Designing a minibinder against a bacterial HxlR-type helix-turn-helix protein

The binder covered a mixed surface on its target, a bacterial HTH hxlR-type domain-containing protein: a partly hydrophobic helical face, an aromatic loop, and strands bearing polar and charged side chains.

Target sequence: MTTRKENSVNLENEQALGNDCPFIFALSLMGKRWKPAILWKMTEGFYRFGEFKREIPQISEKMLTQHLRELEADGLITRTIYPEMPPRVEYALTKLGLSLQPVLEQLNSWGKVAKKIKNNI

Starting binder, 79 residues: SSEFLLWDQMSEDQKREFLAKYLRRQIKRKAENRGLSEEQIERLLKEFDKIAAKPGPVSDFENIPEYTNRFIEKFLAKQ

Folding the sequences together gives this model.
Amino acid sequence: MTTRKENSVNLENEQALGNDCPFIFALSLMGKRWKPAILWKMTEGFYRFGEFKREIPQISEKMLTQHLRELEADGLITRTIYPEMPPRVEYALTKLGLSLQPVLEQLNSWGKVAKKIKNNI
Amino acid sequence: SSEFLLWDQMSEDQKREFLAKYLRRQIKRKAENRGLSEEQIERLLKEFDKIAAKPGPVSDFENIPEYTNRFIEKFLAKQ
């Protein structure tokens, strides 16, 4: 059984409950393991399922399909089917999804430094 | 840099610039996937950069998959 918290927010005074961290809220939208990696590759211009699978080889095809569907449902990406022969499917960032690019860039920059430090241990 | 803006916080000029950078990367990827040579890709991206540098509305760039596909097809039709 799954319950969404948004349907009950009017019973709580969000100001009074200042324990909710905006960072944790952002993760509740984007926090599944591979979603940031997929979005990062999209900011690099990748747009097709096969490209994502090749660029993130650790993700299974089932998991990639599920994450792309969820990202589309959450309004972060679009999926377009072109009626060519054979049909061609393309993914693109929405305005909301693209707005995450500066966050992803800083995360990538931190990752470079962290990887360097960890490699010296 | 340290500047961080969500889409709704961007001015129209900032939105247009942000979209143009994303479109440019997608155009490059699509051109590579179509097998265009490095020289063709350089010319294609120079043409896009001229358009992106002109003032204009954000709506020029909002239908991203259609725009990038049409842009490449228009370039190829002139070859």

The binder's first helix ran from target L98 and P102 to the loop around target Y47, while its third helix met the strands near target E90 and A92. All structures and outcomes here were computed, and none came from an experiment. Every mutation was in the binder, and each trial was built on and compared with the current lead, initially the starting design.

1. L6H+K30Y changed a loop leucine that grazed target S99 and a first-helix lysine that lay against target Y47 and salt-bridged target E90. Predicted affinity fell. Y30 kept both partners, but a hydrogen bond replaced the salt bridge, and binder N69 lost its bond to target E90. Giving up the charge pair may have been the cost.

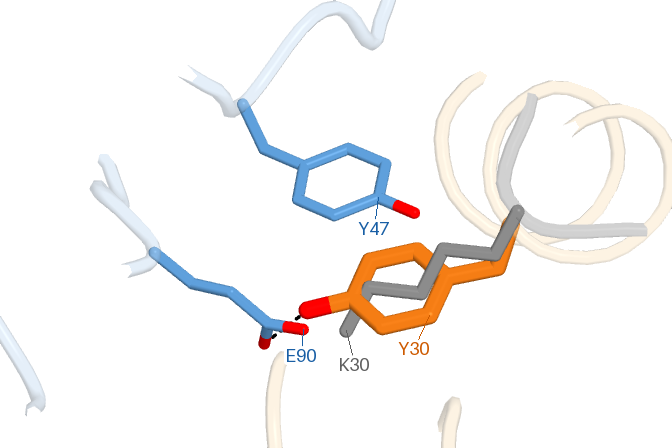
K30Y beside target Y47 and E90, with the old side chain gray, the new one orange and target residues blue. Only one of the repeated predictions is pictured each time, with dashes for its possible hydrogen bonds; some don't hold up in repeat predictions, and the text doesn't count them.

2. K21R+N33D altered the first helix, where K21 had no stable contact and N33 hydrogen-bonded to target Y47 and E51. The pair was predicted to be neutral and was not kept. R21 stayed unengaged, while D33 held the bond to target Y47 but put a negative charge near target E51, apparently a tolerable exchange.

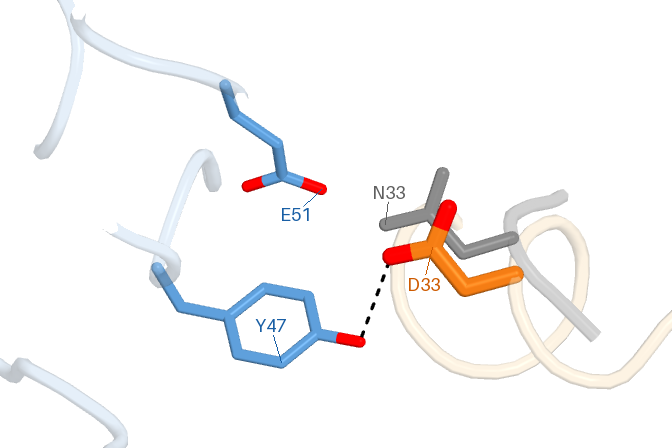
N33D with target Y47 and E51.

3. K30R+P65S replaced the lysine paired with target E90 and a third-helix proline resting on target A92. This design badly underperformed in silico. R30 kept the salt bridge but came close to target R88, and S65 made only glancing contacts. Repulsion between the arginines was plausible, although neither mutation was tested alone.

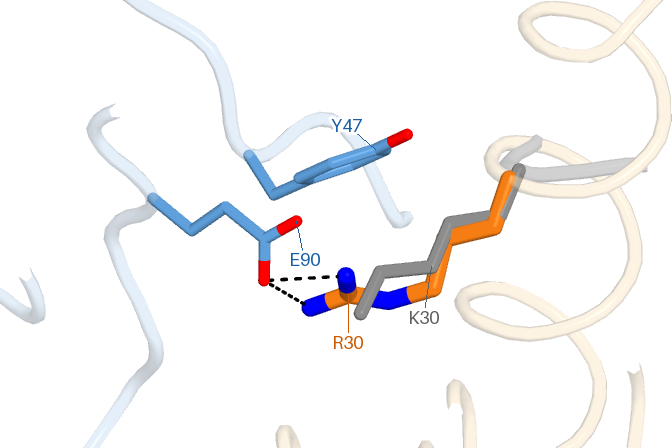
K30R with target Y47 and E90.

4. Y22Q+E62D changed a loop glutamate without a lasting contact and a first-helix tyrosine that lay against target L93 and L98, hydrogen-bonding to the L93 backbone. The combination was predicted to be deleterious. Q22 still met target L98 and bonded to target Q101, but lost L93, while D62 only brushed target K95. Glutamine probably could not replace the ring's surface and reach.

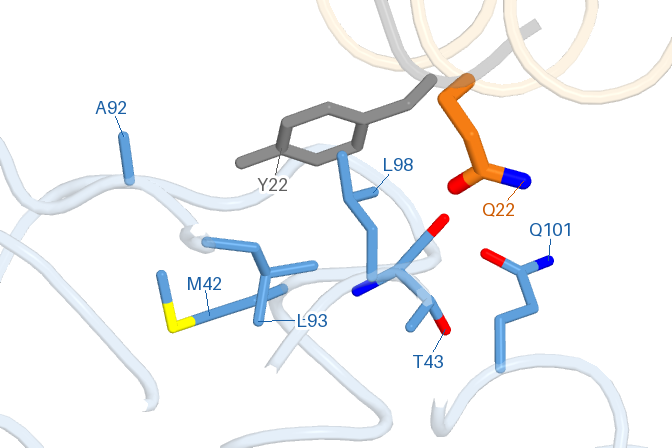
Y22Q among target T43, L93, L98 and Q101.

5. F4G+P65S removed a loop phenylalanine lying on target P102 and V103, along with the proline on target A92. Predicted affinity rose, making this the current lead. G4 had no stable contact, whereas S65 hydrogen-bonded to target Y82 and E90. A small hydroxyl seemed to suit these polar strands, though P65S had not formed those bonds alongside K30R, and F4G may also have contributed.

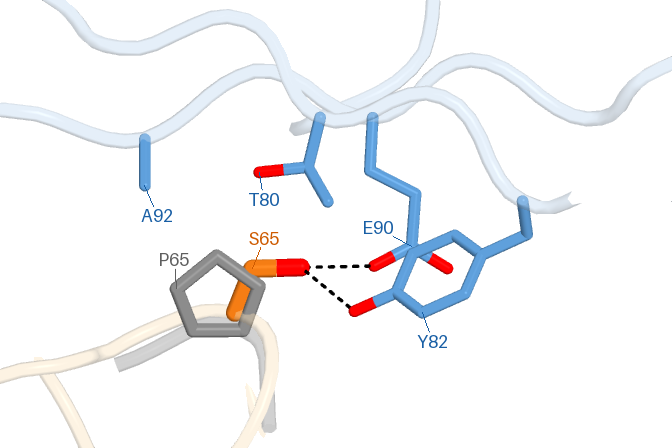
P65S with target T80, Y82, E90 and A92.

6. Q26V+I64F replaced a first-helix glutamine against target Y47 and a third-helix isoleucine against target A92. The variant outperformed the current lead in silico and took its place. V26 settled on target G45, and F64 reached target L93. Valine may have fitted closely over the glycine, and the ring may have buried more hydrophobic surface, but their effects could not be separated.

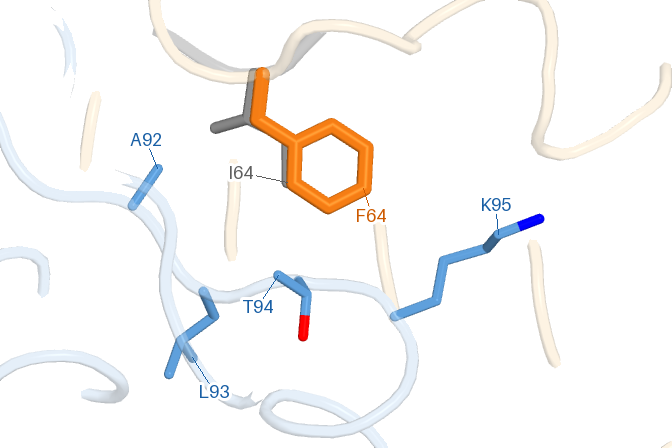
I64F with target A92, L93, T94 and K95.

7. Y22V+V26L shrank the tyrosine bonded to the backbone of target L93 and enlarged the valine over target G45. Predicted affinity fell sharply. V22 retained only target L98, and L26 lay against target Y47 instead. Binder F64 also left target L93, and binder R29 lost its bond to the backbone of target E44, suggesting a wider disturbance of the fit.

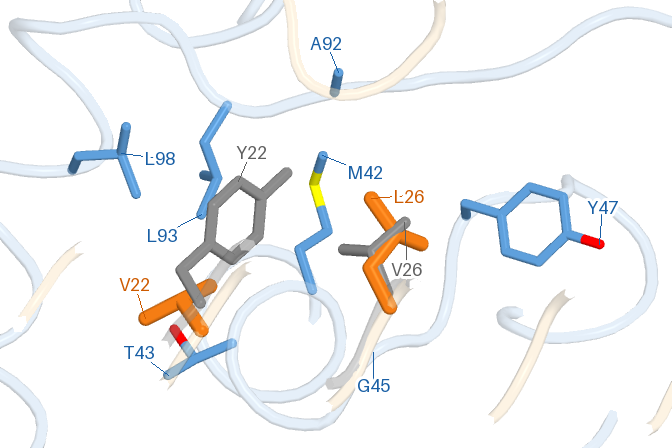
Y22V+V26L with target G45, Y47, L93 and L98.

8. L19I+F61V changed a first-helix leucine touching target L98 and a loop phenylalanine with no consistent partner. The pair was predicted to be beneficial and became the current lead. I19 stayed on target L98, and V61 skimmed target K95. That lysine lost a salt bridge to binder E62 but gained contact with binder F64 and a hydrogen bond from the backbone of binder S59, while binder N63 bonded to target T80. The benefit may therefore have come indirectly, through a reseated loop.

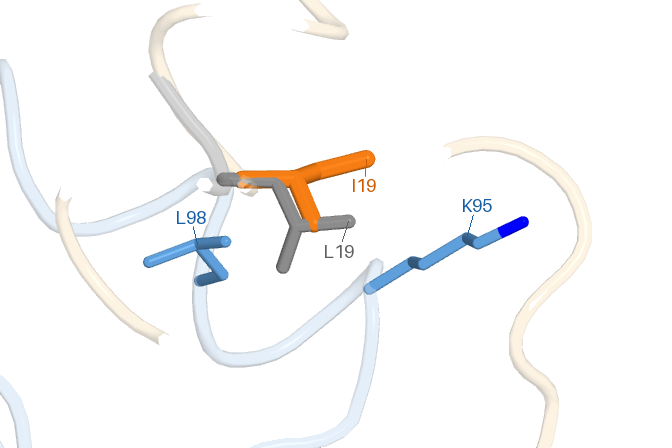
L19I with target K95 and L98.

9. L5H+K30R altered a loop leucine that brushed target P102 and the lysine bridging to target E90. The result underperformed in silico. H5 remained marginal, and R30 again kept the bridge while approaching target R88. Hydrogen bonds from binder N63, E66 and N69 to target T80 or Y82 disappeared. Arginine's broad charged group may have been awkward beside the target's own arginine.

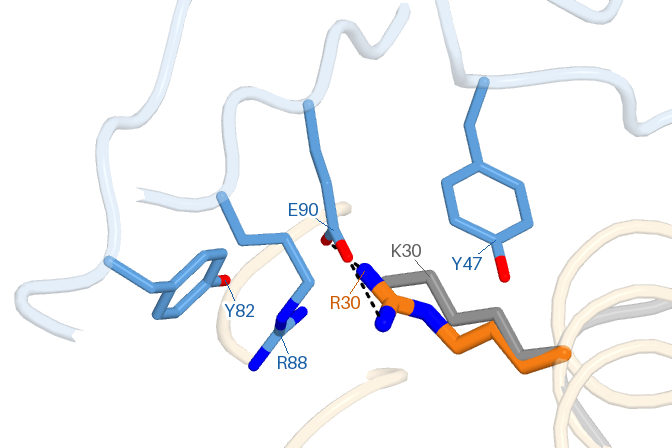
K30R with target Y47, Y82, R88 and E90.

10. Y22V+K30E replaced the tyrosine lying among target T43, L93 and L98 and reversed the charge facing target E90. A large drop in predicted affinity followed. V22 lost target L93, as did binder F64. E30 bonded to target Y47 and salt-bridged target R48, but sat near the like-charged E90. The new bonds apparently could not offset the missing ring, the repulsion, or both.

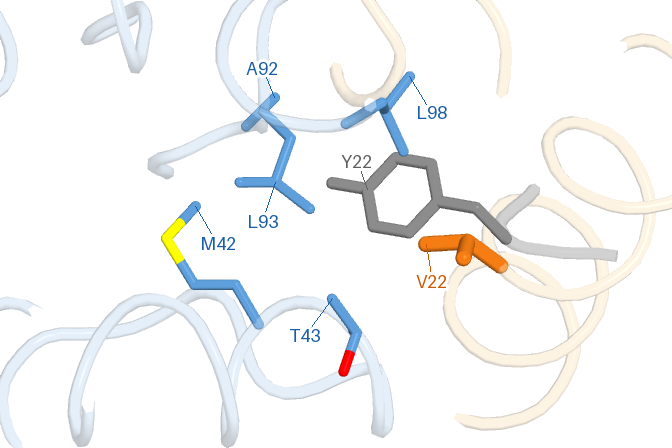
Y22V with target T43, L93 and L98.

11. Y22F+E66P removed the hydroxyl from the tyrosine bonded to target L93 and changed a third-helix glutamate whose backbone bonded to target Y82. This was predicted to be strongly deleterious. F22 preserved the ring contacts without the hydrogen bond, and P66 made no stable contact. Binder S59 and N63 lost their bonds too. Proline lacks a backbone NH and can distort a helix, so either mutation could have been responsible.

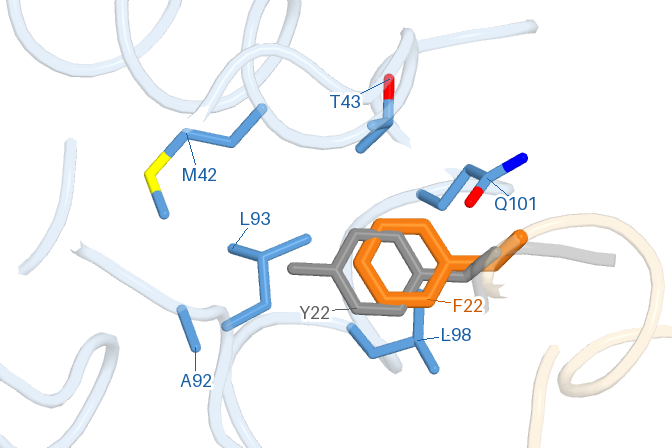
Y22F with target T43, L93, L98 and Q101.

12. V61L+N69D changed the loop valine skimming target K95 and a third-helix asparagine hydrogen-bonded to target Y82 and E90. Predicted affinity declined. L61 found no lasting partner, and D69 gained a salt bridge to target R88 at the price of sitting near target E90. A neutral amide probably suited this patch of mixed charges better.

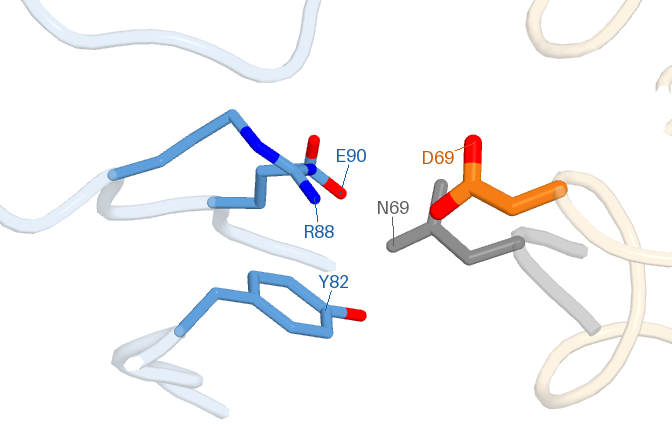
N69D with target Y82, R88 and E90.

13. M10Y+F64L replaced a loop methionine grazing target P102 and the phenylalanine against target L93 and K95. In silico, the variant underperformed. Y10 gained a hydrogen bond to the backbone of target S99, but L64 made only faint contact with target A92, L93 and L98. Looser packing at binder position 64 may have outweighed the new bond.

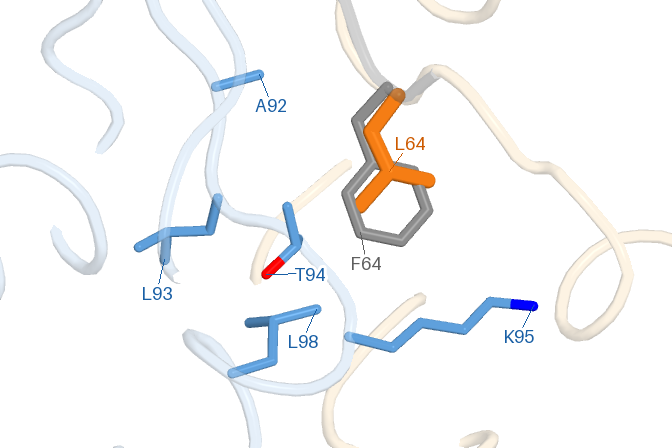
F64L with target A92, L93, K95 and L98.

14. L5I+E66K changed the leucine at the fringe of target P102 and the glutamate whose backbone bonded to target Y82. Predicted affinity fell steeply. I5 stayed peripheral, K66 lost the bond, and binder S59 and N63 let go of target K95 and T80, just as with E66P. Lysine can make the same backbone bonds as glutamate, so the shared losses hinted that E66 helped position this segment.

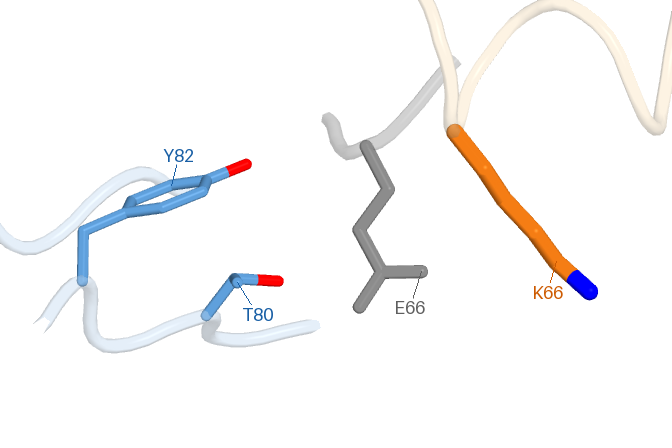
E66K with target T80 and Y82.

15. S11T+R25K altered an unengaged loop serine and a first-helix arginine that leaned on target E44 and bonded to the backbone of target T43. Predicted affinity was essentially unchanged, and the current lead stayed. T11 remained unengaged, and K25 kept only the contact with target E44. The arginine's hydrogen bond thus appeared dispensable, at least with a long cationic replacement.

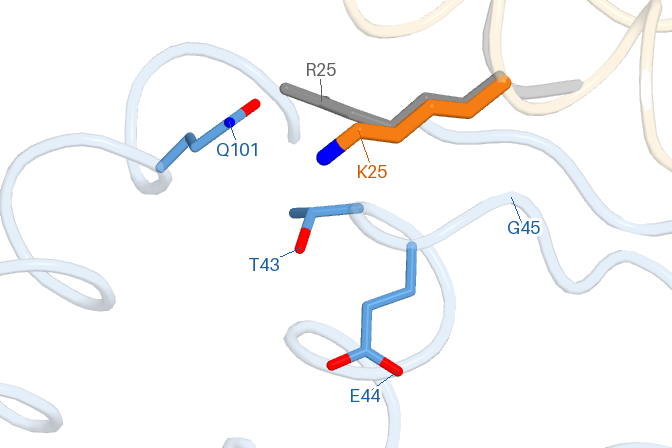
R25K with target T43, E44, G45 and Q101.

16. F18Y+I19V changed first-helix neighbours that both touched target L98, with F18 also covering target Q101 and P102. The mutations were predicted to be neutral and were not carried forward. Y18 traded target L98 for a hydrogen bond to target E105, while V19 stayed on L98. This patch seemed to tolerate conservative changes.

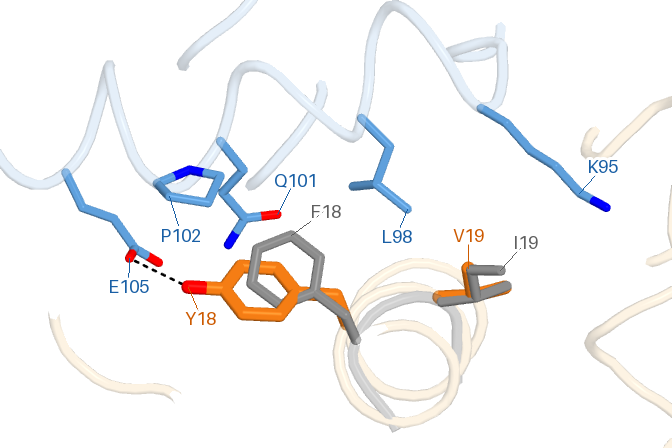
F18Y+I19V with target L98, Q101, P102 and E105.

The best design came from trial 8 and carried F4G+L19I+Q26V+F61V+I64F+P65S. It far outperformed the starting binder in silico, and its interface was modelled with confidence.

Final binder: SSEGLLWDQMSEDQKREFIAKYLRRVIKRKAENRGLSEEQIERLLKEFDKIAAKPGPVSDVENFSEYTNRFIEKFLAKQ

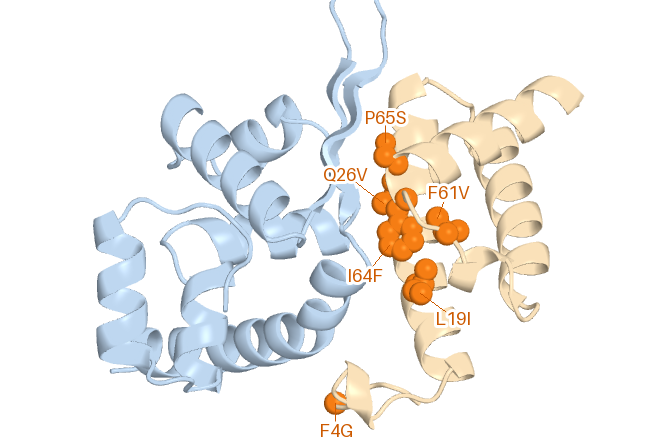
The final complex, with the target pale blue, the binder pale orange and side chains that differ from the start as orange spheres.

Overall, the predictions favored a hydrophobic centre over target L93, L98 and P102. In the binder, that meant an aromatic residue at 18, a branched aliphatic one at 19, phenylalanine at 64, and tyrosine at 22 to reach the target backbone. Along the target's aromatic loop, the best design placed binder V26 over G45, with binder R29 and N33 supplying hydrogen bonds. At the strands, the predictions favored binder K30 opposite target E90, neutral hydrogen-bonding side chains at binder 65 and 69, and retention of binder E66.

Because mutations came in pairs, the advice for any single position is an inference. With that caveat, the predictions argued against replacing binder Y22 or E66, shrinking binder F64, substituting arginine or tyrosine for binder K30, or placing an acidic side chain beside target E90.